Q: What surface does the binder cover on this target, the SUKH-4 immunity protein of a Streptomyces toxin-antitoxin system?

A: A patch of helices and loops where aromatic and other nonpolar side chains lie among charged ones, mostly acidic. The structures here are modelled, so every effect on binding is a prediction rather than a measurement.

Q: The target sequence is: MSDPELLARIAERPELFRYFEWPCDFDVTRLDPVEPGLSLRSGATLVPVAGCGAGGSYFLVDGTAVLYASSEGECALIADSLRAALELMAGVPFWKEYLHLSARGRARPVAEVLAELDEELAELPEFAASGGQSAARALGLGRPDRVALLTGLRDAMARTSPGHLLINADGEPYDEF

The starting minibinder, 64 residues long, is: MKKITREELIEFFKSIGLGADIVFELVKFYLRNKDNIEEFKKFMEKKVPPDKQEKIDKLKKKLR

Predicted starting complex, target first:
């Protein structure tokens, strides 16, 4: 299934749209970039494919890797493909919390950060998410375990600097997570 | 101090169109700072997008 077909299926099926919008914070109808005039120092193309509730953006970089940019001036590669990004979201719906938890300790073991995420979610049962298995099935996605998914996220994030830091219209680079 | 339940906060934030990440961060902050409502109000003002700032005014007043 091509990237346009994946995005179209999410947009067309209400249960998929709702799952990726909430809890994954991945809204395929929000195509306006987080701000105008964004570029990469490498000259790679940026094509917005989704947004988040805070006004951030998800981009395809040269039509392949997925870069997330927050509305607060932070960015990171999150996956090597749209398919891999959607697999991450299907398996770890609150995947963005990893970005925040990992920033507190460089080189923390993924399993340790995942355990902390699970403790936070246990305190907030109202955020219990379902639908990841159905979303993966509907999109033909793999179902790696959560440690493997977050290891992939960590490894993608490590490839962000320097070539994939966003540059704003004033020539200022975004921060890493 | 007025106590709003976690469920009430989540439902309010969802009703005004905030995304899951923001709501998770807001509720987590509230729980971790439950005796410091003024810090929670400041955090809400920081995290809530500009186009939704008026929608939280009623909640801020209720949280006094």
């Amino acid at each position: 299934m091509s990237d346009p077909e994946l995005l179209a299926r999410i947009a067309e099926r209400p249960e998929l749209f709702r799952y990726f919008e909430w809890p994954c914070d991945f809204d395929v109808t929000r195509l306006d970039p987080v701000e105008p005039g964004l570029s990469l120092r490498s000259g790679a193309t940026l094509v917005p494919v989704a947004g988040c509730g805070a006004g951030g953006s998800y981009f395809l970089v040269d039509g392949t890797a997925v870069l997330y940019a927050s509305s607060e001036g932070e960015c990171a590669l999150i996956a090597d493909s749209l398919r891999a990004a959607l697999e991450l979201m299907a398996g770890v719906p609150f995947w963005k919390e990893y970005l925040h938890l990992s920033a507190r300790g460089r080189a923390r073991p993924v399993a340790e950060v995942l355990a902390e995420l699970d403790e936070e979610l246990a305190e907030l049962p109202e955020f219990a998410a379902s639908g990841g298995q159905s979303a993966a099935r509907a999109l033909g996605l793999g179902r790696p375990d959560r440690v493997a998914l977050l290891t992939g996220l960590r490894d993608a994030m490590a490839r962000t600097s320097p070539g994939h830091l966003l540059i704003n219209a004033d020539g200022e680079p975004y921060d890493e997570f | 101090m007025k106590k709003i339940t976690r469920e009430e906060l989540i439902e309010f934030f969802k009703s005004i169109g905030l995304g899951a990440d923001i709501v998770f961060e807001l509720v987590k902050f509230y729980l971790r700072n439950k005796d410091n409502i003024e810090e929670f109000k400041k955090f809400m003002e920081k995290k809530v997008p500009p186009d939704k700032q008026e929608k939280i005014d009623k909640l801020k007043k209720k949280l006094r």

Briefly, what does the binder swap A20V do to binding?

A: It has no notable predicted effect. Valine adds nonpolar bulk to helix 2, but neither the start nor this variant can be placed reliably on the target, so there are no contacts to compare. The start remains the current lead.

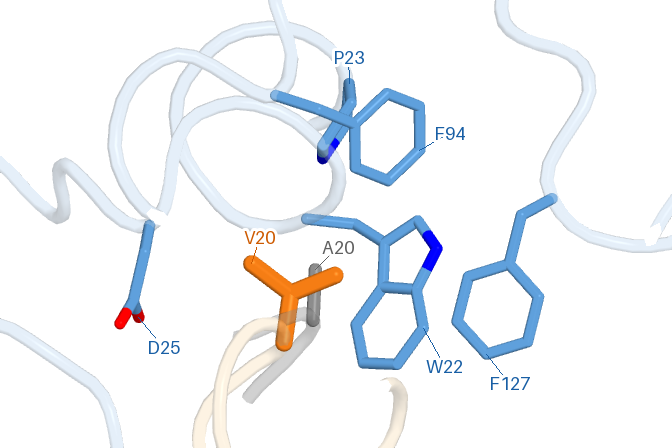
A20V, with the old side chain in gray, the new one in orange, and target W22, P23, D25, F94 and F127 in blue. Each close-up shows one of several predicted models, with close polar atoms joined by dashes; the discussion ignores those that don't recur across predictions.

Q: True or false: relative to the current lead, F24N, K28R and P49V together would favor binding.

A: False; they are predicted to disfavor it. Helix 2 loses an aromatic ring and trades one positive side chain for another, while a loop loses its rigid proline. The binder's placement stays uncertain, and no single swap can be blamed. All are dropped.

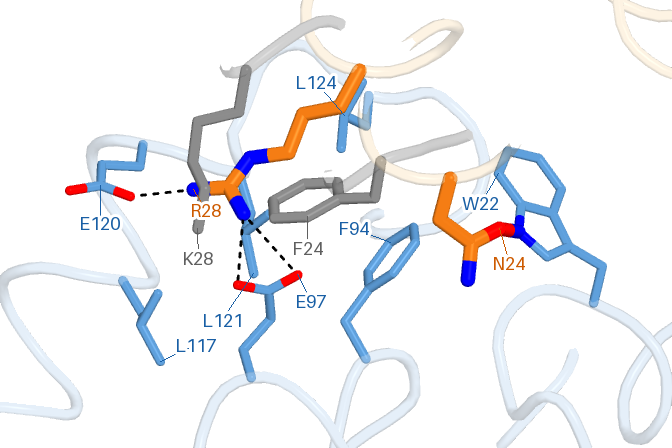
F24N and K28R, with target W22, F94, E97, E120, L121 and L124.

Q: What does D21S do to the strength of the complex?

A: It strengthens the modelled complex. The binder now takes a defined position, with S21 in helix 2 resting against target D25 and K96. A small neutral serine may suit that spot better than aspartate, though without reliable earlier contacts, charge cannot be singled out as the cause. This variant becomes the current lead.

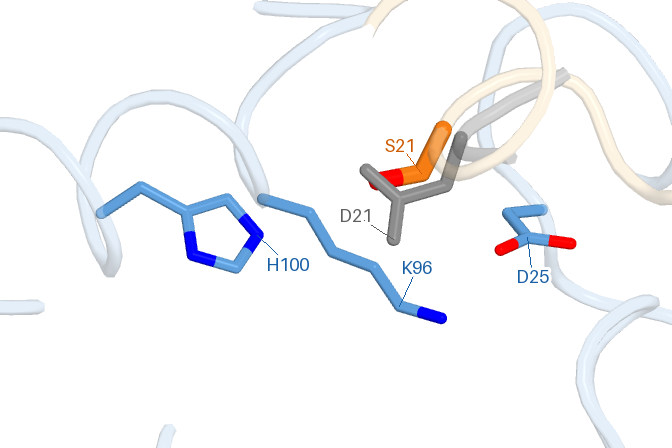
D21S, with target D25, K96 and H100.

Q: In short, how does A20R affect binding?

A: It improves predicted binding. Alanine at this helix 2 position lies against target W22, P23 and F94. Arginine keeps those contacts, reaches target F127, hydrogen-bonds to the backbone of P23 and P93, and forms a salt bridge with E97. Its long stem probably suits the aromatic rings while its charged tip finds polar partners.

Nearby, binder G19 gains a backbone hydrogen bond with target G53, and binder S21 bonds to target E97. Binder S21, F24 and E25 lose contacts with target K96, E120 and H100, respectively. A20R is carried forward.

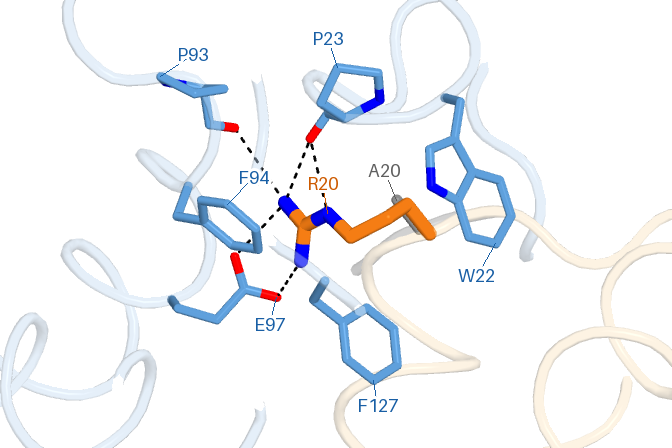
A20R, with target W22, P23, P93, F94, E97 and F127.

Q: True or false: K47D would favor binding over the current lead.

A: False; it is predicted to disfavor binding strongly. K47, in binder helix 3, forms a salt bridge with target E72, whereas aspartate makes no lasting contact. Reversing the charge probably removes an anchor. Binder F24 regains target E120, but hydrogen bonds from binder G19, R20 and S21 to target G53, P93 and E97 disappear, suggesting a wider shift. K47 stays.

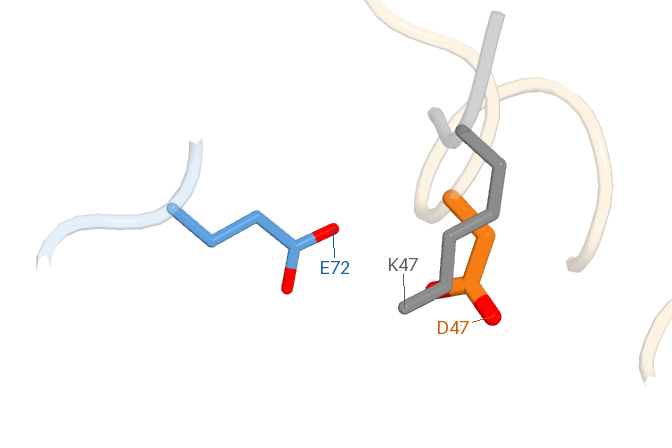
K47D, with target E72.

Q: What does R20N do to the strength of the complex?

A: It greatly weakens the predicted complex. Of arginine's whole network, asparagine retains only the contact with target W22. It seems too short to span the site, and has no charge to pair with target E97. Binder K28 takes up a bridge to that glutamate, but binder K14 leaves target W22, and the binder's loop loses hydrogen bonds to target R30 and G53. R20 stays.

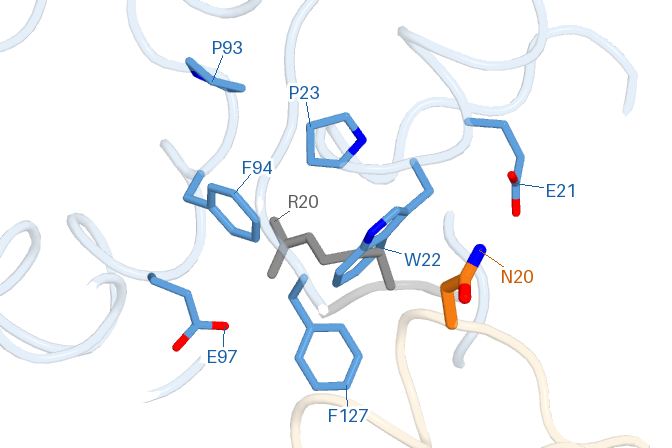
R20N, with target W22, P23, P93, F94, E97 and F127.

Q: Briefly, V23T and binding?

A: Predicted binding improves. Threonine resembles valine in shape, with a hydroxyl replacing a methyl, and both sit against target W22 and F127 from helix 2. The backbone bond between binder G19 and target G53 is lost, so the contacts do not explain the gain. This variant becomes the current lead.

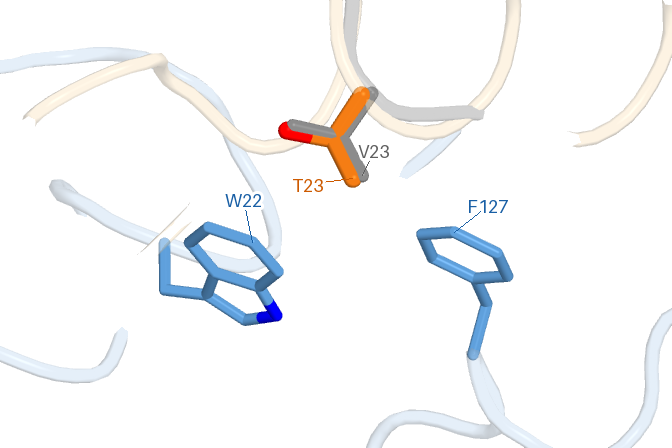
V23T, with target W22 and F127.

Q: True or false: K46R would favor binding.

A: False; computed binding is essentially unaffected. Neither lysine nor arginine at this helix 3 position holds a steady contact with the target, which may be why the exchange matters little. It is not kept.

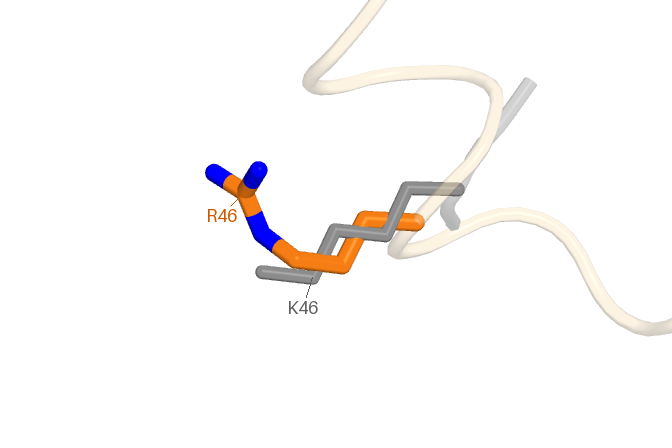
K46R, with no target residue near enough to be drawn.

Q: What do I22L, L31A and F43Y together do to the complex?

A: They are predicted to strengthen it. In helix 2, L22 meets target A54 as isoleucine did. Binder L31 grazed target E123 and L124, and alanine grazes only the latter. Position 43, in helix 3, has no persistent target contact with either ring.

Binder L18 gains a backbone hydrogen bond with target A54, while binder R6 loses one to the backbone of target E123. A better seated loop might account for the improvement, but no swap can be credited alone. All three enter the current lead.

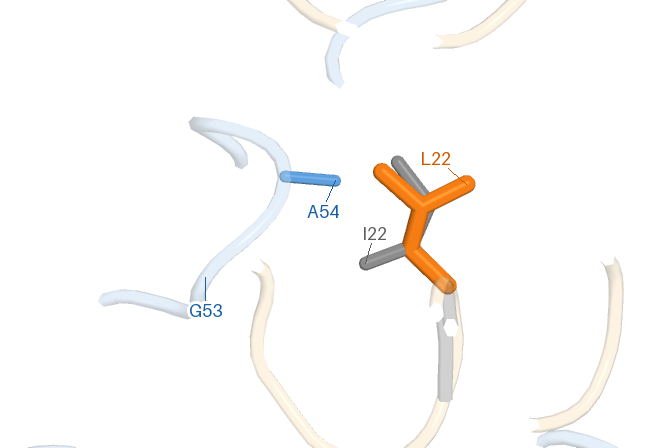
I22L, with target G53 and A54.

Q: What does S21E mean for binding?

A: No real predicted change. Serine touches target D25 and hydrogen-bonds to E97. Glutamate instead forms a salt bridge with target K96 and a hydrogen bond to H100, but brings its negative charge close to D25 and E97. Binder R6 also regains its bond to target E123, while binder R32 loses its bridge to target E120. The gains and costs plausibly cancel, and S21 stays.

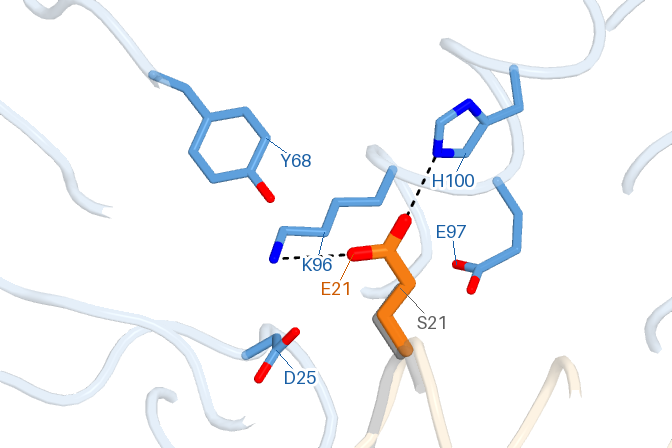
S21E, with target D25, Y68, K96, E97 and H100.

Q: True or false: compared with the current lead, E7Q would favor binding.

A: False; binding is expected to stay about the same. E7, in binder helix 1, lies against the similarly charged target E126. Glutamine removes that pairing but only brushes the residue, so any relief from repulsion may be offset by lost contact. E7 is retained.

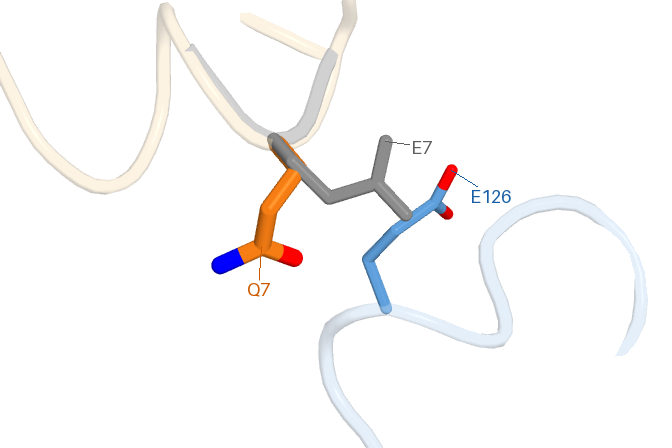
E7Q, with target E126.

Q: What does R32Y do to the strength of the complex?

A: Nothing notable in the prediction. From helix 2, arginine forms salt bridges with target E120 and E123, while tyrosine offers a hydrogen bond to E123. That bond may compensate, or the bridges may be worth little, as is common for those exposed to water. The current lead is unchanged.

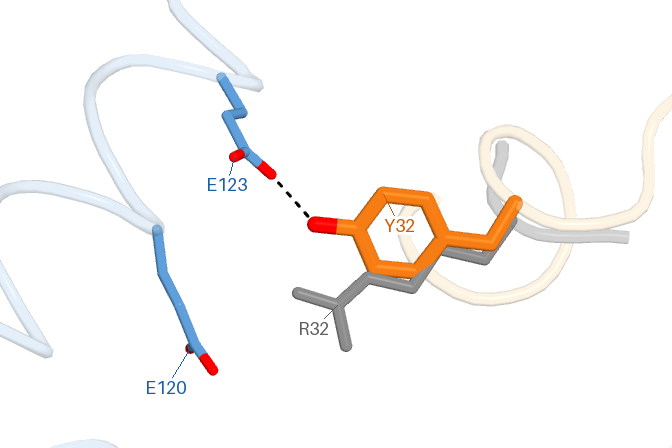
R32Y, with target E120 and E123.

Q: Briefly, I10L and binding?

A: Modelled binding is much the same. Both side chains nestle against target W22, E126 and F127 from helix 1, suggesting that this spot accepts either shape of nonpolar group. I10 stays.

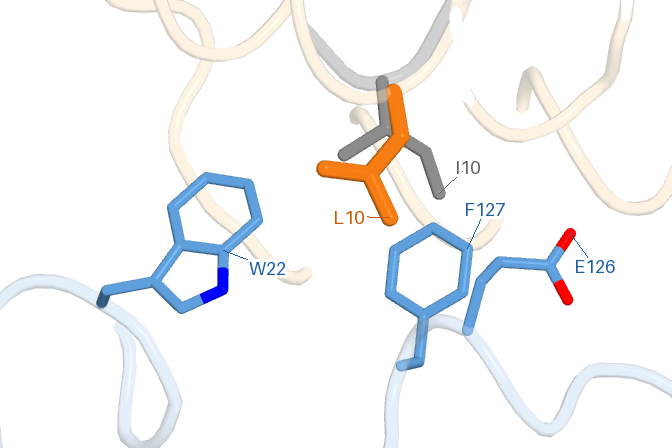
I10L, with target W22, E126 and F127.

Q: True or false: combining R6A, R20I and L22I would favor binding.

A: False; predicted binding is far poorer. In helix 1, A6 still touches target E126 but loses the salt bridge to it and the contact with target L124. Binder I20 keeps arginine's nonpolar neighbors and adds target D25, yet cannot make its hydrogen bonds or salt bridge. Binder I22 only skims target A54.

The binder's loop also loses its bonds to target R30 and A54, and binder S21 leaves target D25. Losing R20 is a plausible contributor, given R20N, but this variant does not separate the swaps. None is kept.

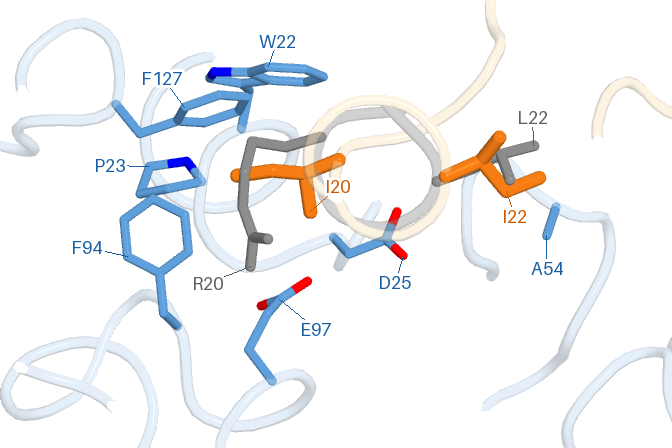
R20I and L22I, with target W22, P23, D25, A54, F94, E97 and F127.

Q: What do G19R, S21K and R32H do to the strength of the complex?

A: They sharply weaken it in the prediction. In the current lead, loop residue G19 lightly touches target W22, D25 and G53, binder S21 bonds to target E97, and binder R32 bridges to target E120 and E123. The variant can no longer be placed reliably, so it has no contacts to explain the drop. Arginine might crowd the space that glycine occupied, but that swap is not isolated. All three are discarded.

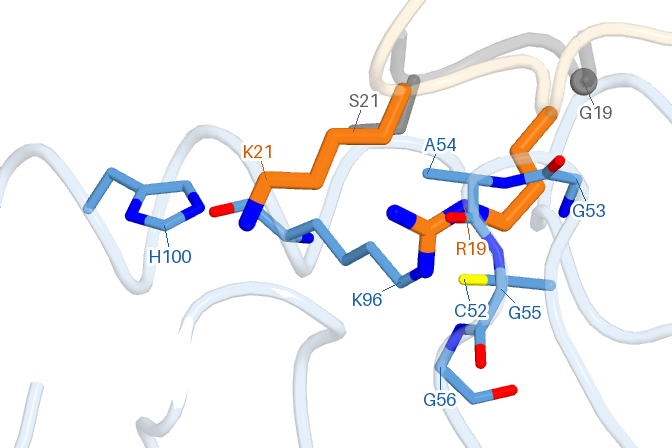
S21K and G19R, with the variant laid onto the earlier design's pose beside target C52, G53, A54, G55, G56, K96 and H100.

Q: Which design comes out best overall?

A: The one carrying A20R, D21S, I22L, V23T, L31A and F43Y. It is predicted to bind far better than the start, and its interface is modelled with confidence.

Its sequence is: MKKITREELIEFFKSIGLGRSLTFELVKFYARNKDNIEEFKKYMEKKVPPDKQEKIDKLKKKLR

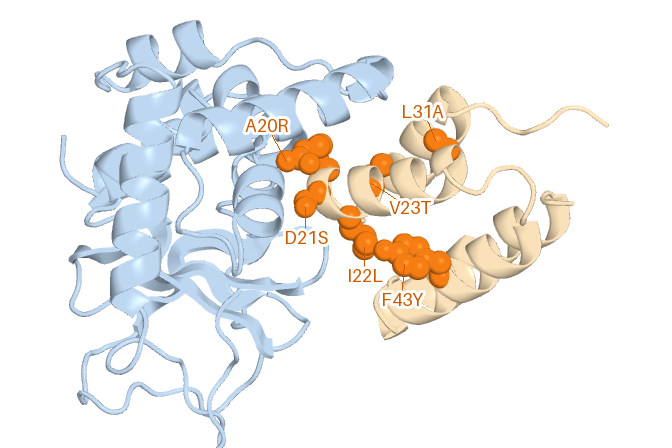
The whole final complex, with the target in pale blue, the binder in pale orange, and side chains that differ from the start as orange spheres.

Q: So what does this target want from a binder?

A: The predictions favor covering target W22, F94 and F127 while pairing with nearby acidic residues. The clearest preferences are arginine at binder position 20, which combines nonpolar contact, hydrogen bonds and a bridge to target E97, and a positive side chain at 47, facing target E72. Serine at 21 and threonine at 23 are also favored, with glutamate doing about as well at 21.

Binder I10, F24 and V27 supply nonpolar cover, L22 meets target A54, and the backbone of binder G17 and L18 bonds to target R30 and A54. Binder R6, K28 and R32 pair with target glutamates, though tyrosine serves about equally at 32 and the separate worth of the other two is unknown.

The predictions argue against an acid at binder position 47 or a short neutral replacement for R20. More tentatively, since the evidence comes from combined swaps, they discourage removing the ring at 24 or adding bulk at G19.